# Designing an antibody Fv against dTDP-4-dehydrorhamnose 3,5-epimerase

The target is dTDP-4-dehydrorhamnose 3,5-epimerase from Spirochaetales.

Target sequence: MPFTFTPGPLAGLVLIEPRRFPDGRGWFQEGYKRSDFVQAGIRENFVQDNLSRSSKGTLRGLHFQKGASAQGKLVSVLAGAVWDVAVDIRPDSPTKGQWFGVELTADLPRLFYIPPGFAHGFVALQDDTLYNYKCTAEYHKASEGGIVWNDLTLAIKWPLTEVQVSDKDGVLPTWKEFWS

Starting Fv, numbered sequentially along each chain: VH: DVQLQESGPSLVKPSQTLSLTCSVTGDSDTDSAWSWIRKFPGNRLEYMGYVLIDGKTKYNPSLKSRISITRDTSKNQYYLDLNSVTTEDTATYYCANMADIYWGQGTLVTVSA VL: DIVLTQSPATLSVTPGNSVSLSCRASQSIGNQLHWYQQKSHESPRLLIKFASQRLSGIPSRFSGSGSGTDFTLSINSVETEDFGMYFCQQRYNKPFTFGGGTKLEIK

In silico complex, binder last:
């Protein structure tokens, strides 16, 4: 089995453990295989891959796209580690406003699938963290939305007290402002 | 390379509306929030409020009944209106972006009869 | 609102000596604190963001430290161009607030 799929605690989230094949030169791993993902219920096509390199404490999010451009995301860490967060923003969800955070590292390979309808962010736990995510819709600037990372209603428990956010991310709406 | 310039009257009578314009030139991130800050005599700074790209505003609660911040994207201008001013509103007024990198030069507004 | 208390209000120093300026927050703000310099007849200038990150072009004699509620701006070997006002600002919660300032003046 090249992948093990485990449902996350909020409906639609999936944790994915790829099988890694070590040998004396290093290791090999399948990073994504459409047939296995479709069989596990992840049926969307991934149409854009994004990569970033971040220093420790870099916090990006919480981001989403609205409407027809809404994105599912498949997150992996190629080097370093992150604390990766998904917030349920689906209007009719019984878990609306709840969040789930998970540590993803390059050394313990695990992927995180976040379906459309979640706001997404992460904080880099190490310098030189290489972060990859596949998106089910392309970037669409007019559809961008977000919720501020330190919102008091969501009360996300970030594992670092010293973080760096972009100016844009620092002034995103609160949870209450987003729904008003 | 972004430049901000405040303009408006330097003298306003009590009970009138103080109206200022911030003109922005150069390359800028159009997704930035733009803000107004004032510095009173005695060097106290007060963050007055901001306007987001989508037009939503956030005002300092101490000013919320008197303040309006608006934008005209076609002119790349941002406006401050402060109603019912008193001599306590005498200050140097700055516009700035939320990145804290680009500030206007400031304009002194005196409120006196 | 989060209140920032700066001390001392005025600090007199001979050029070449080192100083530390204090900023204390009324609640924990993590590292979400910026330091500004304002010289006479100039706009505020951002020196340090996120408590300790010096902006490009700011001399290395400026450094910031602290987290939570207690923050310090240090100036090693003060130069004559350093005299002026220094403000801290928190960006943890809206409205963003400033400290009352410290005036650094020649002794």
């Amino acid at each position: 089995m090249p992948f093990t799929f485990t449902p996350g605690p909020l409906a639609g989230l999936v944790l994915i453990e790829p099988r890694r094949f070590p040998d004396g030169r290093g290791w090999f791993q399948e990073g994504y295989k459409r047939s296995d993902f479709v069989q596990a219920g992840i049926r969307e096509n991934f149409v854009q891959d994004n990569l970033s390199r971040s220093s420790k404490g870099t916090l990006r999010g919480l981001h989403f796209q609205k409407g027809a451009s809404a994105q599912g995301k498949l997150v992996s860490v190629l080097a370093g580690a992150v604390w990766d967060v998904a917030v349920d923003i689906r209007p009719d969800s019984p878990t609306k406003g709840q969040w789930f955070g998970v540590e993803l590292t390059a050394d313990l390979p695990r992927l995180f699938y976040i379906p459309p309808g979640f706001a997404h962010g992460f904080v880099a736990l190490q310098d030189d963290t290489l972060y990859n995510y596949k998106c089910t819709a392309e970037y669409h600037k007019a559809s961008e939305g977000g919720i501020v990372w330190n919102d008091l209603t969501l009360a996300i428990k970030w594992p670092l007290t010293e973080v760096q956010v972009s100016d844009k991310d620092g002034v995103l709406p609160t949870w209450k402002e987003f729904w008003s | 390379d972004v430049q901000l310039q405040e303009s408006g009257p330097s003298l306003v009578k009590p009970s009138q509306t103080l109206s200022l314009t911030c003109s922005v030139t150069g390359d800028s991130d159009t997704d930035s929030a733009w803000s107004w800050i004032r510095k009173f005599p005695g060097n106290r700074l007060e963050y007055m409020g901001y306007v987001l790209i989508d037009g939503k505003t956030k005002y300092n609660p101490s000013l919320k009944s008197r303040i309006s911040i608006t934008r005209d994207t076609s002119k790349n201008q941002y406006y401050l209106d402060l109603n019912s001013v008193t001599t306590e509103d005498t200050a140097t007024y700055y516009c700035a972006n939320m990145a804290d990198i680009y500030w206007g030069q400031g304009t002194l507004v005196t409120v006196s009869a | 609102d989060i209140v920032l208390t700066q001390s001392p209000a005025t600090l007199s120093v001979t050029p070449g000596n080192s100083v530390s300026l204090s900023c204390r927050a009324s609640q924990s703000i993590g590292n979400q604190l910026h330091w500004y310099q304002q010289k006479s007849h100039e706009s505020p200038r951002l020196l340090i963001k996120f408590a300790s990150q010096r902006l490009s072009g700011i001399p290395s004699r400026f450094s910031g430290s602290g987290s939570g509620t207690d923050f310090t701006l240090s100036i090693n070997s003060v130069e004559t161009e350093d005299f002026g006002m220094y403000f801290c600002q928190q960006r943890y919660n809206k409205p963003f607030t400033f400290g009352g300032g410290t005036k650094l003046e020649i002794k």

All structures and outcomes here are computed predictions, untested by experiment.

## Light-chain p.Gly30Gln

Gly30, in CDR-L1, only grazes the target's Thr161. Once p.Gly30Gln is made, the predicted interaction is strengthened, and this mutant becomes the template. Gln30 rests against Thr161, probably supplying surface that glycine cannot, although light-chain Tyr92 stops packing against the target's Asn150.

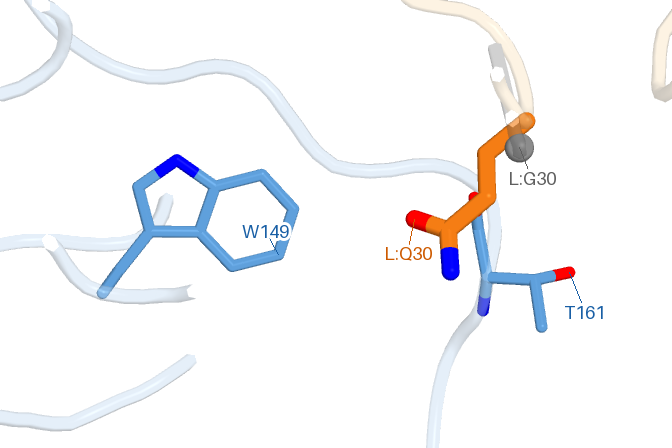
Light-chain p.Gly30Gln near target Trp149 and Thr161, with the old residue gray, the new one orange and the target blue. These views use one predicted model apiece and draw its polar contacts as dashes; the text follows the consensus of the predictions, so the two can differ.

## Light-chain p.Gln30Met/p.Phe96Ala

Gln30 contacts the target's Thr161, and Phe96, in CDR-L3, lies against its Val171. As long as both edits are included, the binder is expected to underperform the template badly. Met30 adds the target's Trp149, but Ala96 holds no lasting contact, and light-chain Lys49 loses a salt bridge to target Asp167. Removing the ring is the likelier cause, though the pair cannot prove it.

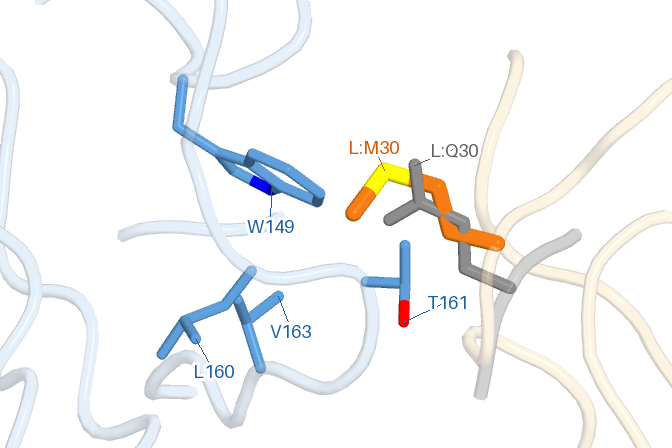
Light-chain p.Gln30Met with target Trp149, Leu160, Thr161 and Val163.

## Heavy-chain p.Asp31Val / light-chain p.Arg91Leu

Asp31 forms a salt bridge with the target's Lys141, while Arg91 brushes its Asp167. In terms of binding, these edits presumably make the mutant far inferior to the template. It cannot be placed reliably on the target. Both edits put hydrophobic groups where opposite charges faced each other, so either could be responsible.

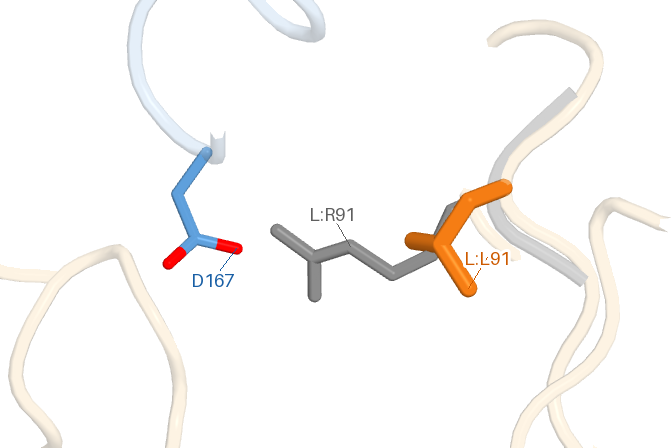
Light-chain p.Arg91Leu near target Asp167, with the mutant overlaid on the template's pose.

## Heavy-chain p.Thr30Val / light-chain p.Phe96Ser

Thr30 skims the target's Lys141, and Phe96 covers its Val171. Were the binder to take on both edits, the predicted result would be a large loss of binding. No trustworthy binding mode emerges. Valine is about threonine's size, so suspicion falls again on the missing ring.

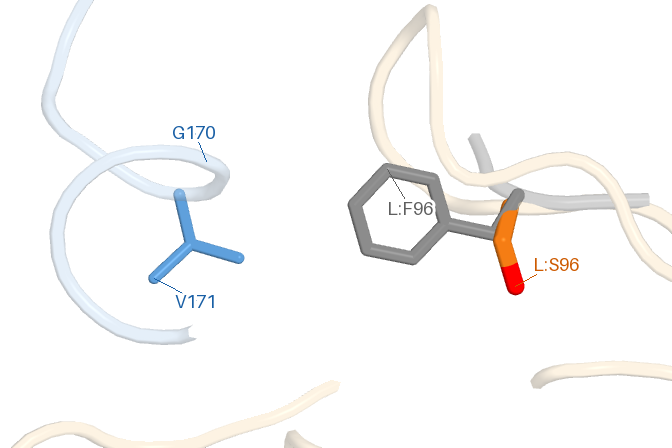
Light-chain p.Phe96Ser near target Gly170 and Val171, overlaid on the template's pose.

## Heavy-chain p.Thr30Glu / light-chain p.Asn93Tyr

Thr30 and Asn93 make only glancing contact with the target's Lys141 and Asn150, respectively. With both edits made, the modelled interaction is strengthened, and this becomes the template. Glu30 remains peripheral, whereas Tyr93 reaches target Leu152 and neighboring Tyr92 settles against target Trp149 and Asn150. Aromatic packing along this loop plausibly explains the gain, but neither edit is tested alone.

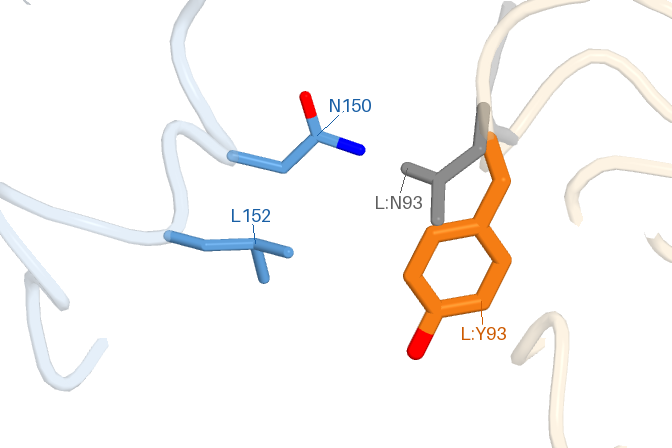
Light-chain p.Asn93Tyr with target Asn150 and Leu152.

## Heavy-chain p.Lys58Gly/p.Met98Leu

Lys58 makes a salt bridge to the target's Glu177; Met98, in CDR-H3, just reaches its Asp167. As long as both edits are included, the binder is predicted to outbind the template, so both are carried forward.

Gly58 gives up the bridge, but Leu98 fits against target Asp167 and Val171. In the light chain, Arg91 now pairs with Asp167 and Tyr93 gains target Asn150. Better seating may outweigh both the lost bridge and a new like-charge approach between heavy-chain Lys56 and target Lys66.

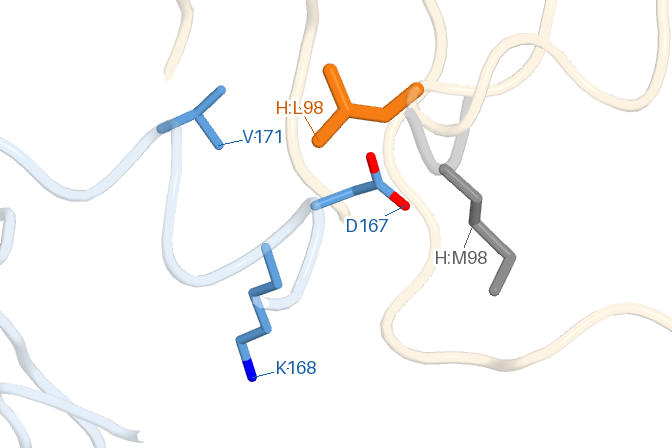
Heavy-chain p.Met98Leu with target Asp167, Lys168 and Val171.

## Heavy-chain p.Tyr50Lys / light-chain p.Phe50Ile

Tyr50 leans on the target's Val171 and hydrogen-bonds to its backbone, while Phe50 lies across target Gln164 and Val165. For binding, these edits presumably leave the mutant far inferior to the template. Its position on the target is too uncertain to read contacts from. Losing either ring could remove a broad supporting surface.

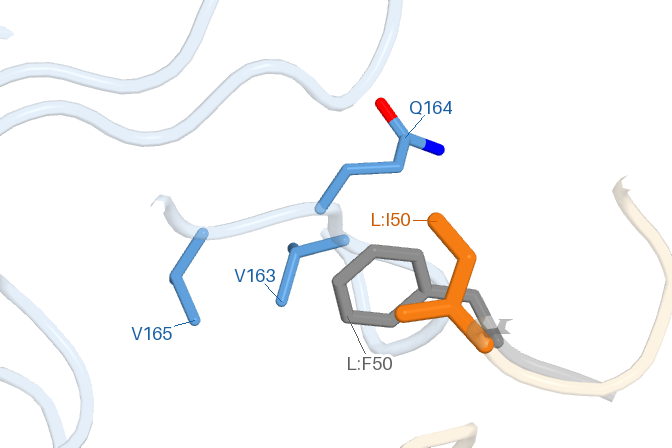
Light-chain p.Phe50Ile near target Val163, Gln164 and Val165, overlaid on the template's pose.

## Heavy-chain p.Ile53Leu / light-chain p.Arg91Ser

Ile53 has no persistent target contact, and Arg91 forms a salt bridge with the target's Asp167. Were the binder to take on this pair, a loss of binding would be expected. Leu53 reaches target Lys141 and new hydrogen bonds appear elsewhere, but Ser91 disengages and light-chain Tyr93 leaves target Asn150. The gains apparently cannot repay the lost charge pairing and packing.

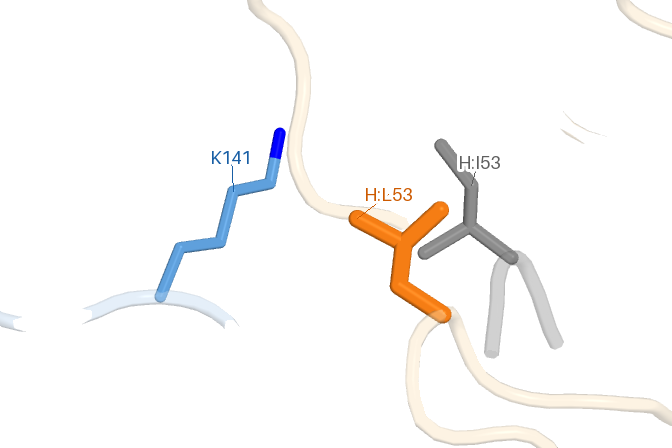
Heavy-chain p.Ile53Leu with target Lys141.

## Heavy-chain p.Tyr50Ser / light-chain p.Arg91Leu

Tyr50 holds the target's Val171 by packing and a backbone hydrogen bond, and Arg91 pairs with its Asp167. Once both are replaced, the predicted interaction is undermined. Ser50 scarcely reaches Val171, and Leu91 has no stable partner. Serine is probably too short and leucine offers no charge, though their shares of the loss are unknown.

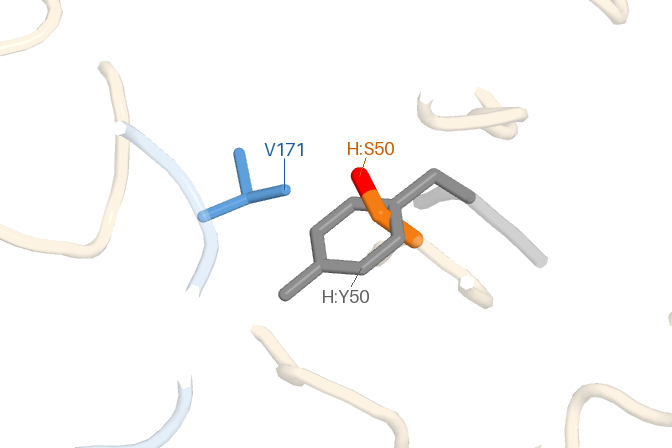
Heavy-chain p.Tyr50Ser with target Val171.

## Heavy-chain p.Ala33Val

Ala33, in CDR-H1, makes no consistent target contact. With p.Ala33Val included, the binder is expected to track the template closely, and the edit is not kept. Val33 meets target Asp167, as does a hydrogen bond from the heavy-chain Ala99 backbone. However, heavy-chain Leu98 leaves target Val171 and light-chain Lys49 loses Asp167, so gains and losses seem to cancel.

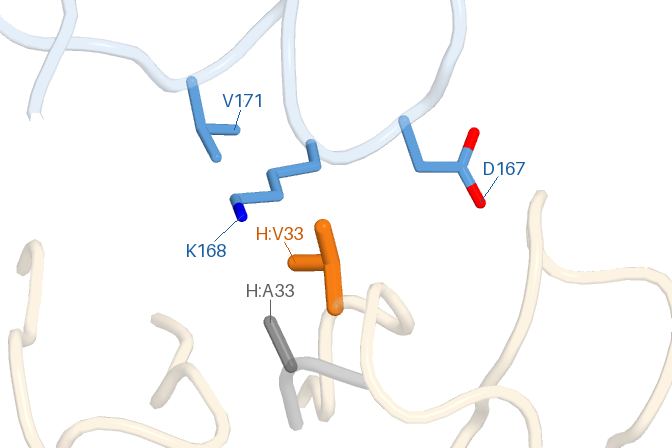
Heavy-chain p.Ala33Val with target Asp167, Lys168 and Val171.

## Light-chain p.Asn31Lys

Asn31 sits against the target's Glu162 and hydrogen-bonds to the backbone of its Val163. In terms of binding, p.Asn31Lys presumably makes the mutant far inferior to the template. Lys31 gains a salt bridge to Glu162, but the hydrogen bond disappears and light-chain Gln32 comes off target Trp149. The short amide probably aligns this loop with the target backbone in a way that flexible lysine cannot.

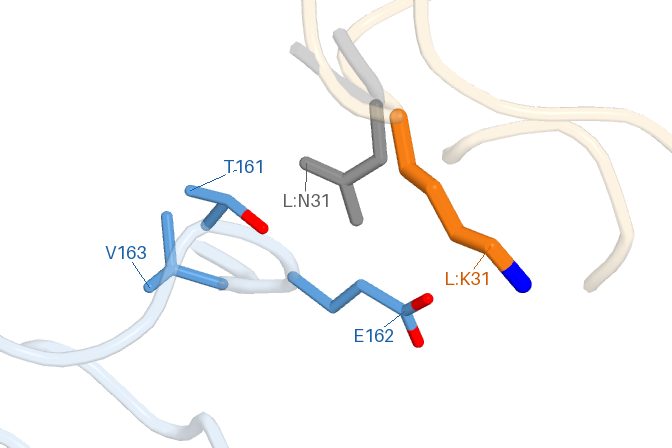
Light-chain p.Asn31Lys with target Thr161, Glu162 and Val163.

## Heavy-chain p.Ala99Ser

Ala99, in CDR-H3, abuts the target's Asp167. Were the binder to take on p.Ala99Ser, essentially no change in binding would be predicted, and the template stays. Ser99 keeps the same contact, and its hydroxyl appears to add nothing useful.

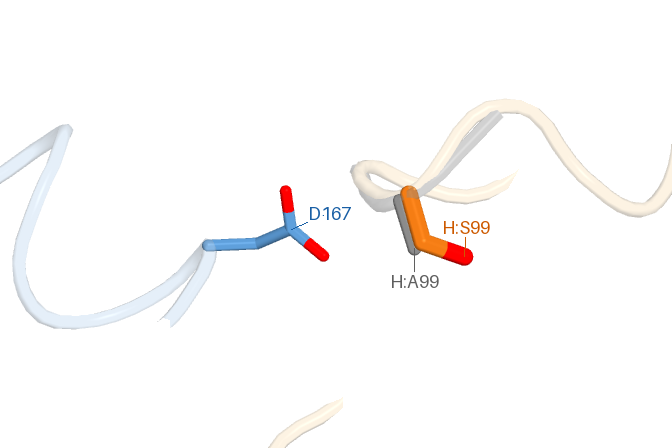
Heavy-chain p.Ala99Ser with target Asp167.

## Heavy-chain p.Asp31Phe/p.Leu98Phe

In this template, Asp31 forms a salt bridge with the target's Lys168 while lying near its like-charged Glu144. Leu98 contacts target Asp167 and Val171. Once both edits are made, the modelled interaction is severely undermined.

Phe31 spreads over target Lys141, Glu144 and Lys168, and Phe98 keeps leucine's partners. Yet the salt bridge is gone, and heavy-chain Tyr50 loses Val171 altogether. A ring likely suits the charged patch poorly, and the added bulk may displace Tyr50.

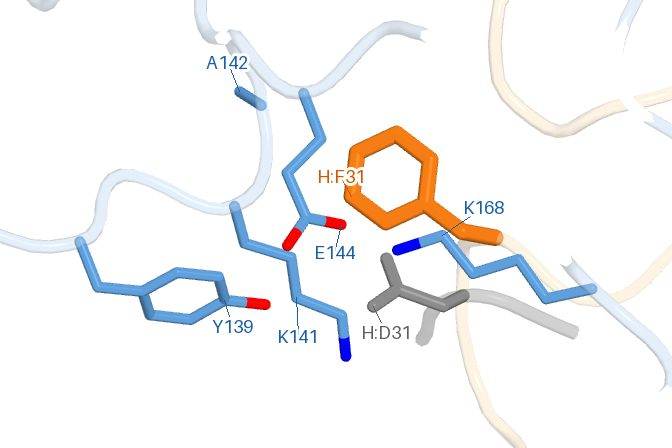
Heavy-chain p.Asp31Phe among target Tyr139, Lys141, Glu144 and Lys168, with the template overlaid on the mutant's pose.

## Light-chain p.Phe96Leu

Phe96 presses against the target's Val171. As long as p.Phe96Leu is included, the binder is predicted to fall far short of the template. Leu96 hardly reaches Val171, although light-chain Lys94 picks it up. Heavy-chain Asp31 loses target Lys168, and light-chain Tyr93 loses target Asn150. Together with the alanine and serine mutants, this single edit suggests that the site needs the ring's size and shape, beyond mere hydrophobicity.

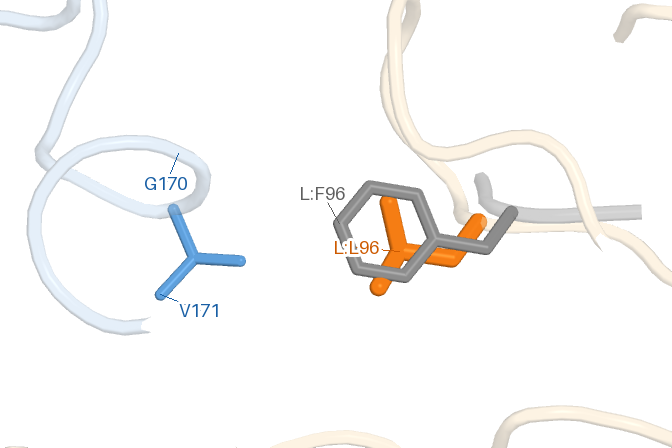
Light-chain p.Phe96Leu with target Gly170 and Val171.

## The resulting design

The best design carries heavy-chain p.Thr30Glu/p.Lys58Gly/p.Met98Leu and light-chain p.Gly30Gln/p.Asn93Tyr. It is predicted to bind far better than the starting Fv, with a confidently modelled interface.

Final sequence: VH: DVQLQESGPSLVKPSQTLSLTCSVTGDSDEDSAWSWIRKFPGNRLEYMGYVLIDGKTGYNPSLKSRISITRDTSKNQYYLDLNSVTTEDTATYYCANLADIYWGQGTLVTVSA VL: DIVLTQSPATLSVTPGNSVSLSCRASQSIQNQLHWYQQKSHESPRLLIKFASQRLSGIPSRFSGSGSGTDFTLSINSVETEDFGMYFCQQRYYKPFTFGGGTKLEIK

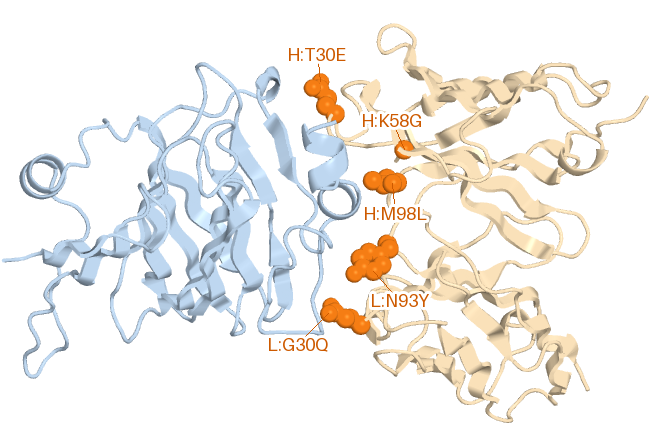
The final complex, with the target pale blue, the binder pale orange and side chains changed from the start as orange spheres.

## What this target wants

The predictions favor enclosing the target's Val171 with light-chain Phe96, heavy-chain Tyr50 and a leucine at heavy-chain 98. Phe96 has the firmest support, since the other two are changed only in pairs.

Along target Thr161 to Val165, they favor light-chain glutamine at 30, the backbone-binding amides Asn31 and Gln32, and probably the Phe50 ring. Light-chain Tyr92 and Tyr93 cover target Trp149, Asn150 and Leu152.

The favored design also matches charges: light-chain Lys49 and Arg91 with target Asp167, light-chain Lys94 with target Glu177, and heavy-chain Asp31 with target Lys168. Heavy-chain Lys58 appears dispensable, and heavy-chain positions 33 and 99 tolerate the small changes tried.

The predictions argue against shrinking the rings around Val171, neutralizing light-chain Arg91 or heavy-chain Asp31, and trading light-chain Asn31's backbone hydrogen bond for a salt bridge.